Side-chain swaps in a minibinder against a Flavobacteriaceae porin

The target is a porin family protein from Flavobacteriaceae. Its binding site is a largely hydrophobic surface of beta strands, together with neighbouring loops that carry several polar residues.

Target sequence: MKRVLFFALLLGFATIQAQNSDEDKRTIPKGTWNLGVDANLNSYSSESQGDASSIETDRFSVGLFPRVGYAFSENWMVGLRTGYNRTKVENDLNQQPNFNQSESKTEAFTFAPYVRKYYSWGKNLLFYAQGEAGYTGSWSENITDETNRSTSEADQFYVAFRPGITFFVSQKLALESSFGILQYSTSKSENNGAETTSNGFDFGLDSSNVFLGLSYYF

The starting binder, 64 residues in three helices: DSPEARMLRALAGFVKGMLRFVGDKMTPQEKEFFEKLIKFGEDPTDENLREFMRVFMQMVKDFQ

In silico complex, binder last:
Amino acid sequence: MKRVLFFALLLGFATIQAQNSDEDKRTIPKGTWNLGVDANLNSYSSESQGDASSIETDRFSVGLFPRVGYAFSENWMVGLRTGYNRTKVENDLNQQPNFNQSESKTEAFTFAPYVRKYYSWGKNLLFYAQGEAGYTGSWSENITDETNRSTSEADQFYVAFRPGITFFVSQKLALESSFGILQYSTSKSENNGAETTSNGFDFGLDSSNVFLGLSYYF
Amino acid sequence: DSPEARMLRALAGFVKGMLRFVGDKMTPQEKEFFEKLIKFGEDPTDENLREFMRVFMQMVKDFQ
């Protein structure tokens, strides 16, 4: 009952928005500059248990991503996204009779040119799709059982796709959120002269791919 | 000093930069929004949050 009412309210809201949005849609005009900043804060915990073992993982990440853009055509933007983030991961592995603990701390810098396409939806609301190609350089410190310490470096190159929204709260000021990512990346890491190369696709809608931000259009 | 507090101070610092760079193009209401956000980011008390929320809601209402 409540879920049917909830879905009916959502459909009603979407219908009202569609009926009103065609007449007064907001755009990003050609020649517009954008200056903004996005933030991400992510806390994740998991536990996996077997008959005689368990694994606990805790992850905390925080990041800040300044960007600049220029609308080269109506609702089309090109720009540069940069950022810095820190991530801490802790793992507790209990494999009777053994108990092991590890900790990883990572700092990362990102540099990513991007292209964004806006889709006007309403008076103050646009959706967007952002494609970016970027570089992330990172440094990690790893600690196992308090007695083993190591450091590692990684260089990552990626191509990613980020959907999002832009919601204007004044003529020039907007709140933004991106949610989800489709990404292909290649990464090379080094640890005491040993080298590892990793490649992969990621698709995610979890909190680690949700960014909130402020944008000023002028 | 918690990670959240450091994030808020970093955000306030960046918003200060935005205000310096494009502040001459902003309306008084937009400037007040940024100023209250900076105040909350540097000193995250309940009073500063309340003031930020008041200014934010008034701006949304006025722009409508």

All structures and binding outcomes here are computed predictions, and none comes from an experiment. Each design is made from the running best and compared with it, and swaps always refer to binder residues.

1. What does R6M+F21I, in helix 1, do to the starting binder? The modelled interaction gets stronger, and this design becomes the running best. Binder R6 sits near the like charge of target R86, which neutral M6 only grazes. Binder I21 rests against target L35, which F21 hardly reaches. Less repulsion and closer packing could both contribute, but neither swap is tested alone.

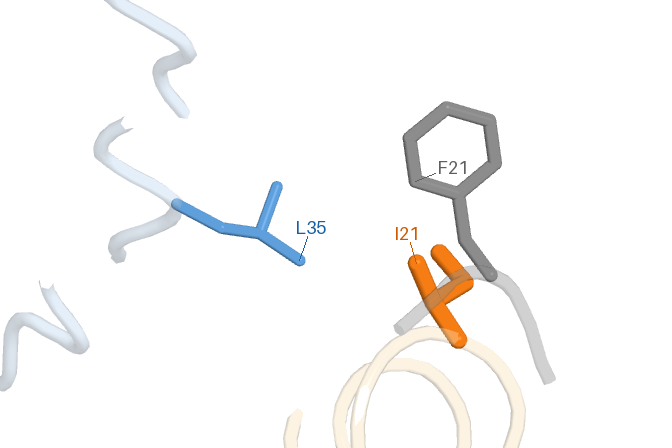
F21I beside target L35, with the old side chain gray, the new one orange and the target blue. Only one of the repeated predictions is pictured each time, with dashes for its possible hydrogen bonds; the text goes by what most predictions agree on, which may be fewer bonds.

2. How does P44I, in the loop between helices 2 and 3, fare? It is predicted to bind far worse. Binder P44 has no lasting target contact, yet the variant cannot be placed reliably. Contacts do not explain this, though proline's rigidity may help set the turn between the helices.

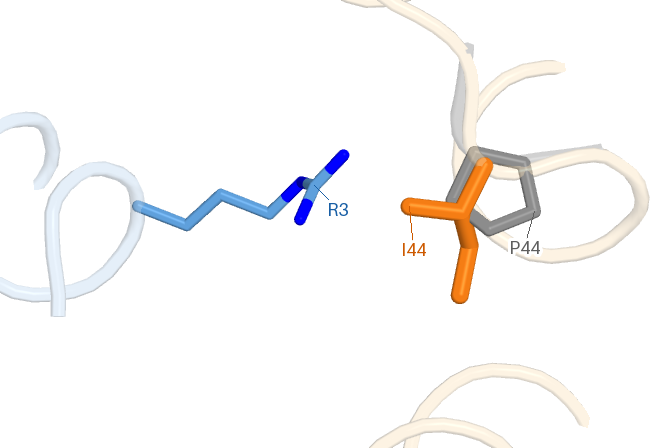
P44I and target R3, with the variant overlaid on the earlier pose.

3. What comes of F33Y+L49A, in helices 2 and 3? Computed binding goes down. Binder F33 lies against target L173 and L214, L49 makes no consistent contact, and the variant's position is uncertain. A hydroxyl may sit poorly among leucines, or alanine may loosen the binder's fold, but the effects cannot be separated.

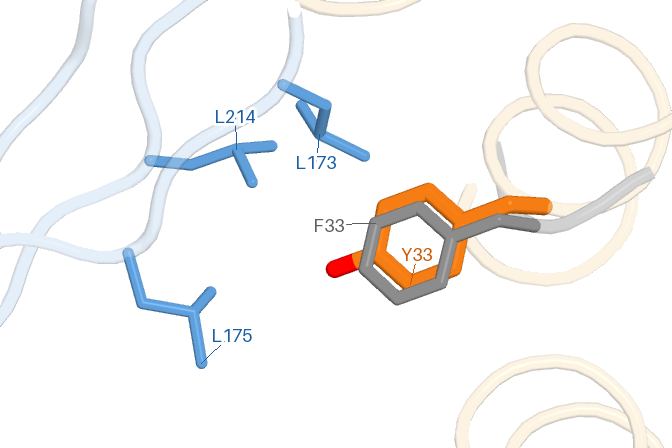
F33Y with target L173, L175 and L214.

4. What happens with F14V, in helix 1? It is predicted to be advantageous and joins the running best. Binder F14 covers target G36, V37 and P66, whereas V14 meets V37 and L64. A compact hydrophobic side chain may let the helix settle more comfortably onto the strands.

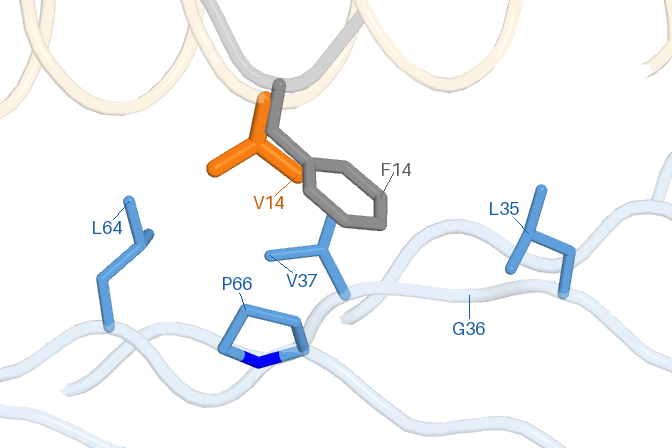
F14V with target L35, G36, V37, L64 and P66.

5. How does L37K, in helix 2, compare? The modelled interaction gets much weaker. Binder L37 brushes target L214, while K37 finds no regular partner. Elsewhere, binder L11 gains target V37 and binder M7 loses target A39. A charge may be unwelcome in these nonpolar surroundings, shifting how the helices sit.

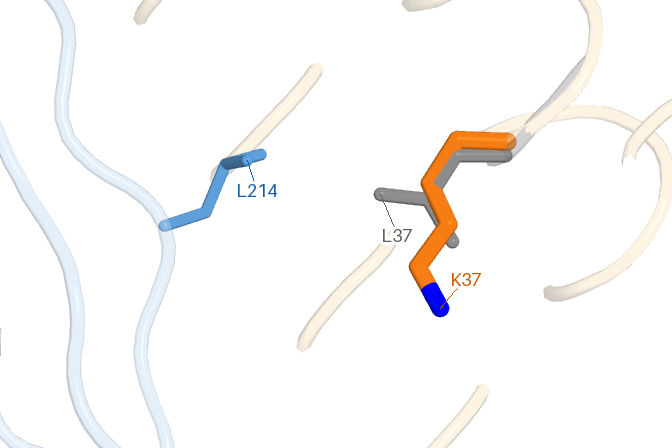
L37K beside target L214.

6. Does Q64R, at the binder's C-terminus, make a difference? It is predicted to be tolerated, with essentially no change, and is not carried forward. Binder Q64 skims target Q17 and K123, and R64 skims only K123. Binder F56 also loses contact with target V169. The terminal side chain seems to contribute little.

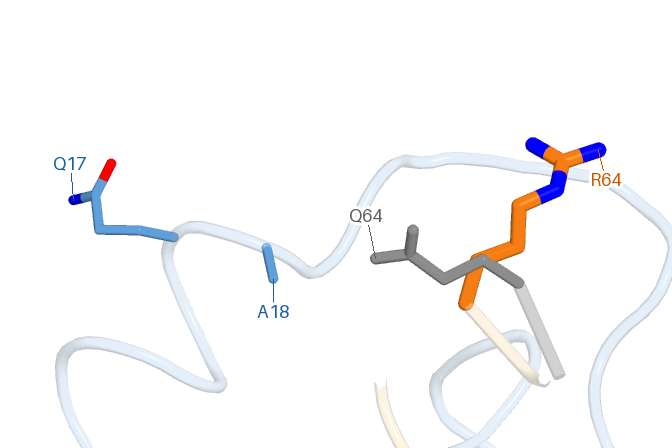
Q64R with target Q17 and A18.

7. What is the effect of M59Y, in helix 3? It is expected to hurt badly. Binder M59 nestles against target V169, S170 and L173, while the tyrosine variant has no dependable placement. A flexible chain probably fits this spot in a way that a broad, rigid ring cannot.

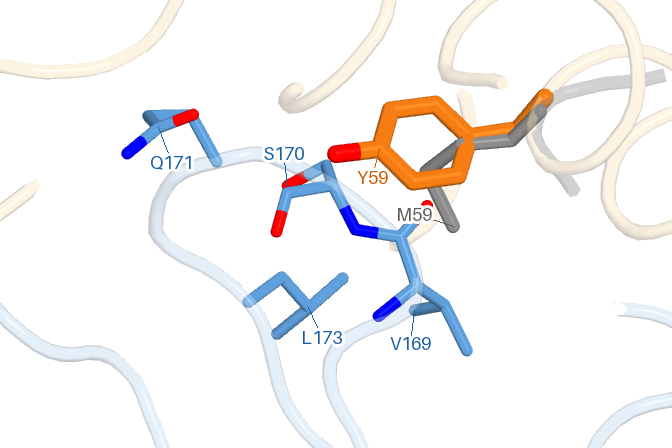
M59Y overlaid on the earlier pose, with target V169, S170, Q171 and L173.

8. What about F63M, near the end of helix 3? Computed binding goes down sharply. Binder F63 spans target N124, F168, V169, S170 and Q171. M63 keeps N124 and V169 and adds target F167, but gives up the rest. Binder M7 also loses target A39, and binder V60 loses target V169. The flat ring may brace the binder against these loops.

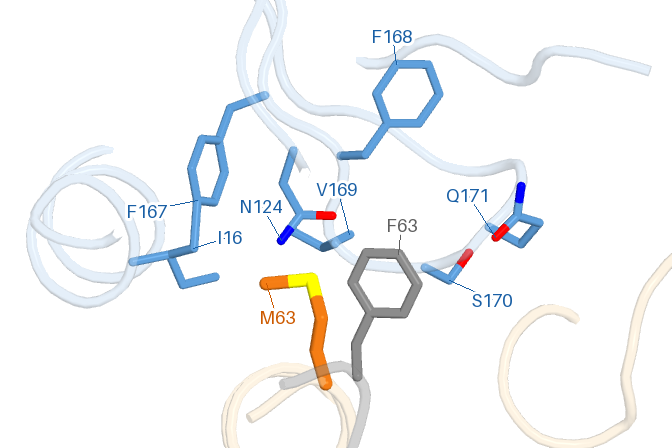
F63M with target I16, N124 and F167 through Q171.

9. How does the binder respond to M18N, in helix 1? It is predicted to bind much worse. Binder M18 leans on target L35, and with asparagine no clear binding arrangement emerges. A short polar amide is probably a poor partner for that leucine.

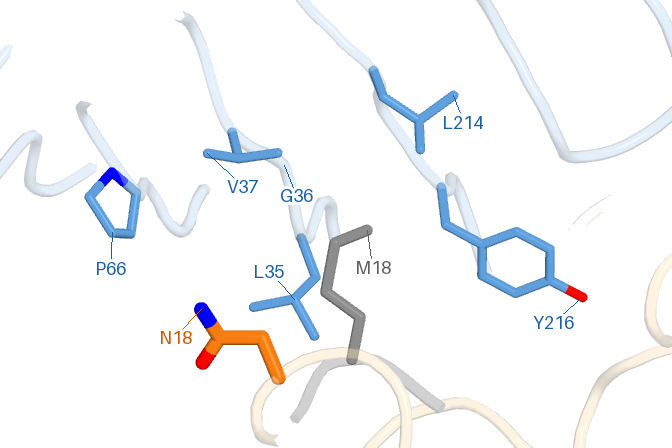
M18N overlaid on the earlier pose, with target L35, G36, V37, P66, L214 and Y216.

10. What does M7V do, early in helix 1? The swap is predicted to be highly damaging. In the running best, binder M7 reaches target A39, L41 and V62, while the valine variant is not placed with any certainty. Valine may be too short to bridge these strands, and it also suits a helix less well.

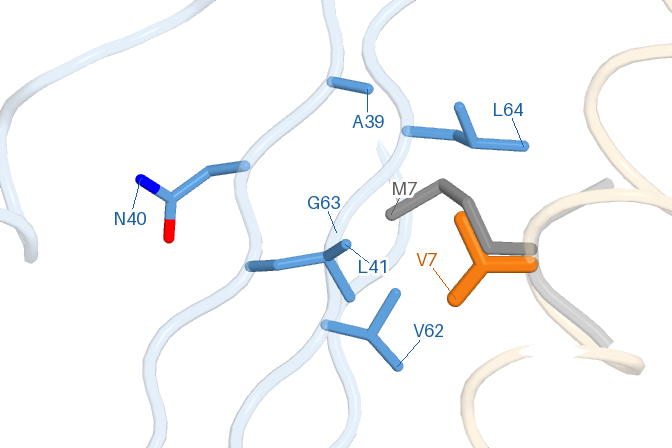
M7V with target A39 through L41 and V62 through L64.

11. What follows from F63A, in helix 3? The modelled interaction gets far weaker. The ring's packing across target N124 and F168 through Q171 disappears, and binder A63 instead makes a backbone hydrogen bond to target K123. Together with F63M, this suggests that the broad aromatic surface is what counts.

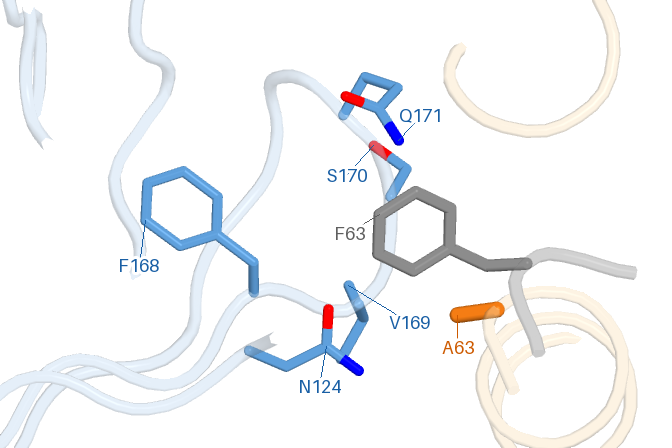
F63A with target N124 and F168 through Q171.

12. How does M26I, in the loop after helix 1, turn out? Computed binding goes down a long way. Binder M26 lies against target Y216, and with isoleucine the binder's location becomes doubtful. Both side chains are hydrophobic, so shape is the likely issue: isoleucine branches near the backbone and lacks methionine's flexible reach.

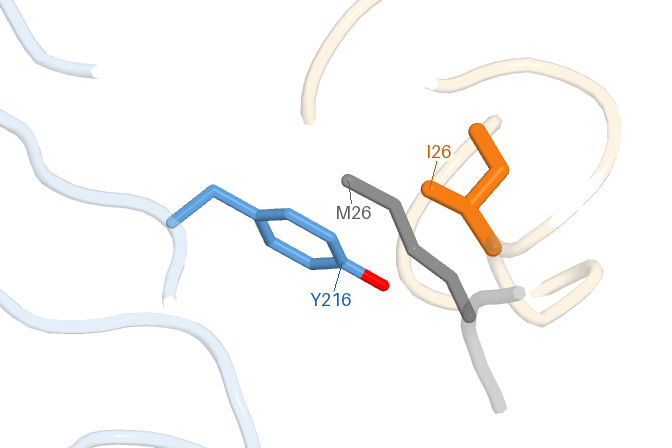
M26I beside target Y216.

13. Does E30N, in helix 2, change anything? It is expected to hurt greatly. Binder E30 rests against target S170 and Y216 and hydrogen bonds to them, while the variant yields no trustworthy complex. Asparagine is shorter and neutral, so it probably cannot link those residues as glutamate does.

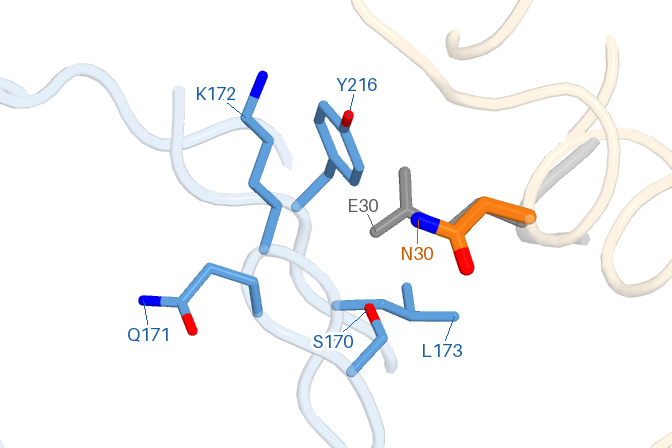
E30N overlaid on the earlier pose, with target S170 through L173 and Y216.

14. What is the result of V22A, in helix 1? The design is predicted to bind far worse. Binder A22 still meets target Y216 and F218, as V22 does. However, binder E30 loses its packing with target S170 and binder M59 loses target V169, while binder F34 gains target Y216. Valine's bulk may act as a spacer that keeps neighbouring contacts aligned.

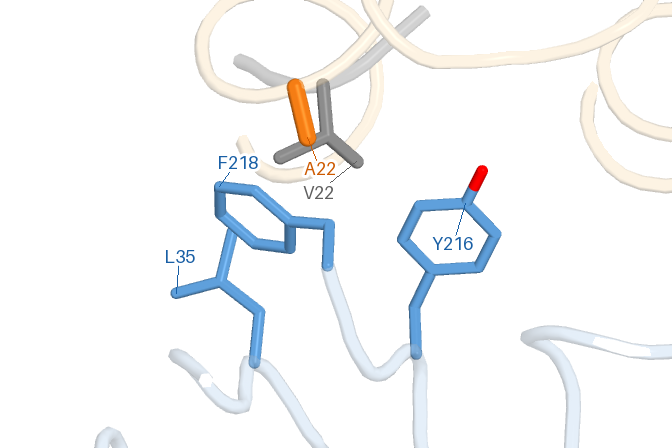
V22A with target L35, Y216 and F218.

15. Where does A10V, in helix 1, lead? The modelled interaction gets much weaker. Binder A10 has only glancing contact with target L64, and the variant has no well-defined position. That faint contact explains little, though there may be no room here for a branched side chain.

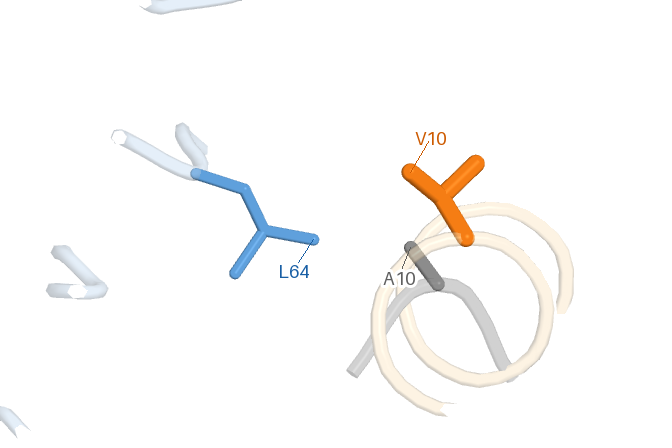
A10V beside target L64.

16. How does M7F, in helix 1, fare? Computed binding goes up, and the swap enters the running best. Binder F7 keeps methionine's contacts with target A39, L41 and V62 and adds L64, although binder F56 loses target V169. Read alongside M7V, this suggests that the patch rewards a large hydrophobic side chain lying across the strands.

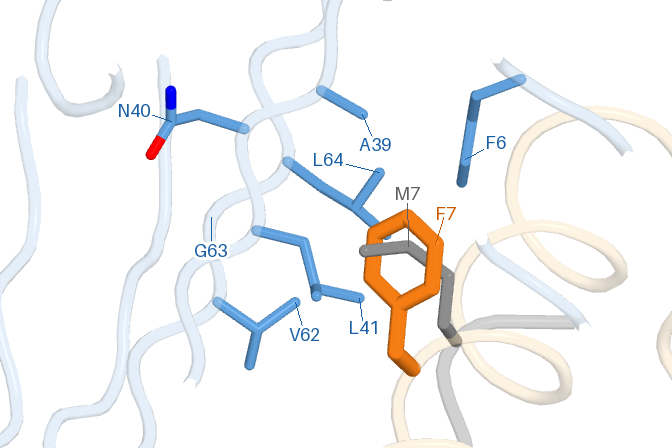
M7F with target F6, A39 through L41 and V62 through L64.

17. What happens with F56L, in helix 3? It is expected to help and is carried forward. Binder L56 sits against target L175, just as F56 does, so the contacts do not explain the gain. Leucine may simply fit the available space more easily.

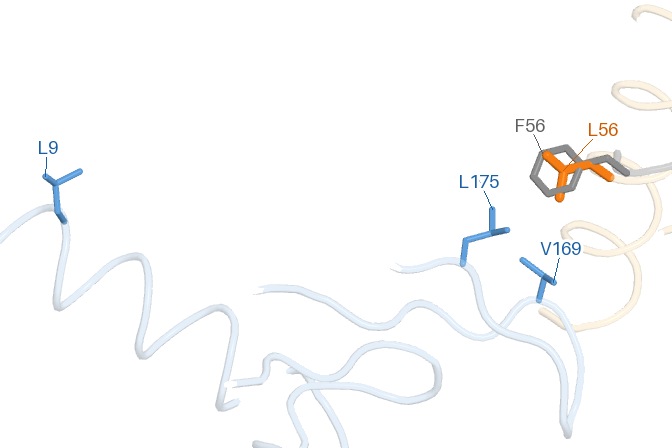
F56L with target L9, V169 and L175.

18. What does L37R do, in helix 2? It is predicted to be severely damaging. Binder R37, like L37, only brushes target L214, and binder L11 gains target V37, as it does with L37K. Direct contacts hardly account for the loss, but both swaps suggest that positive charge here disturbs the binder's core or its seating.

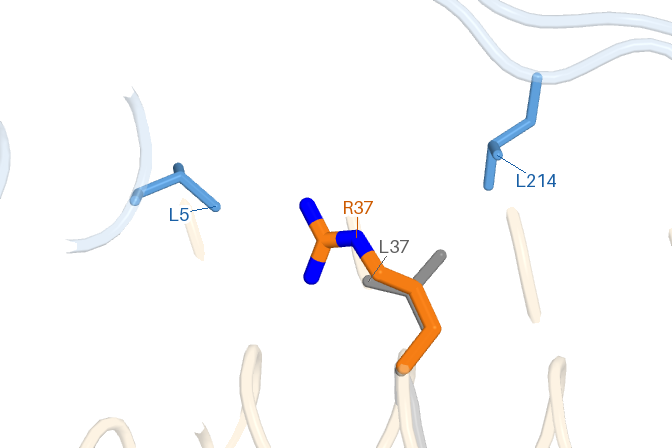
L37R with target L5 and L214, the old binder overlaid on the new pose.

The overall best is design 17, which carries R6M+M7F+F14V+F21I+F56L. It is predicted to bind far better than the start, and its interface is modelled with confidence.

Its sequence: DSPEAMFLRALAGVVKGMLRIVGDKMTPQEKEFFEKLIKFGEDPTDENLREFMRVLMQMVKDFQ

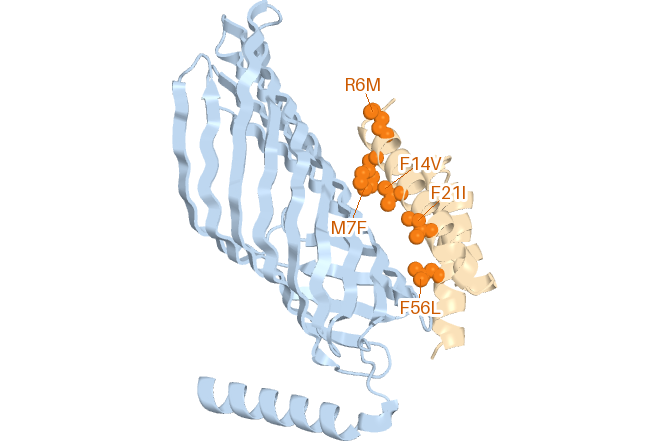
The whole final complex, with the target pale blue, the binder pale orange and side chains that differ from the start as orange spheres.

The predictions favor a hydrophobic binder face with each side chain sized to its place. Along helix 1, that means a large ring at position 7 over target A39, V62 and L64, a small alanine at 10, and a compact valine at 14 by target V37 and P66. Binder M18 and I21 cover target L35, while binder V22 meets target Y216 and F218. A neutral residue at binder position 6 and isoleucine at 21 are supported only as a pair.

Around target Y216 and S170, the predictions favor a flexible methionine at binder position 26 and a hydrogen-bonding glutamate at 30. Binder F33 and F34 cover target L173 and L214. In helix 3, the preferred side chains are leucine at 56 against target L175, methionine at 59 against target V169 and L173, and phenylalanine at 63 across the target loops.

In the binder, the predictions argue against positive charge at 37, short amides at 18 or 30, smaller side chains at 7, 22 or 63, branching near the backbone at 10 or 26, and tyrosine at 59. They also favor keeping binder P44, even though it makes no lasting contact with the target.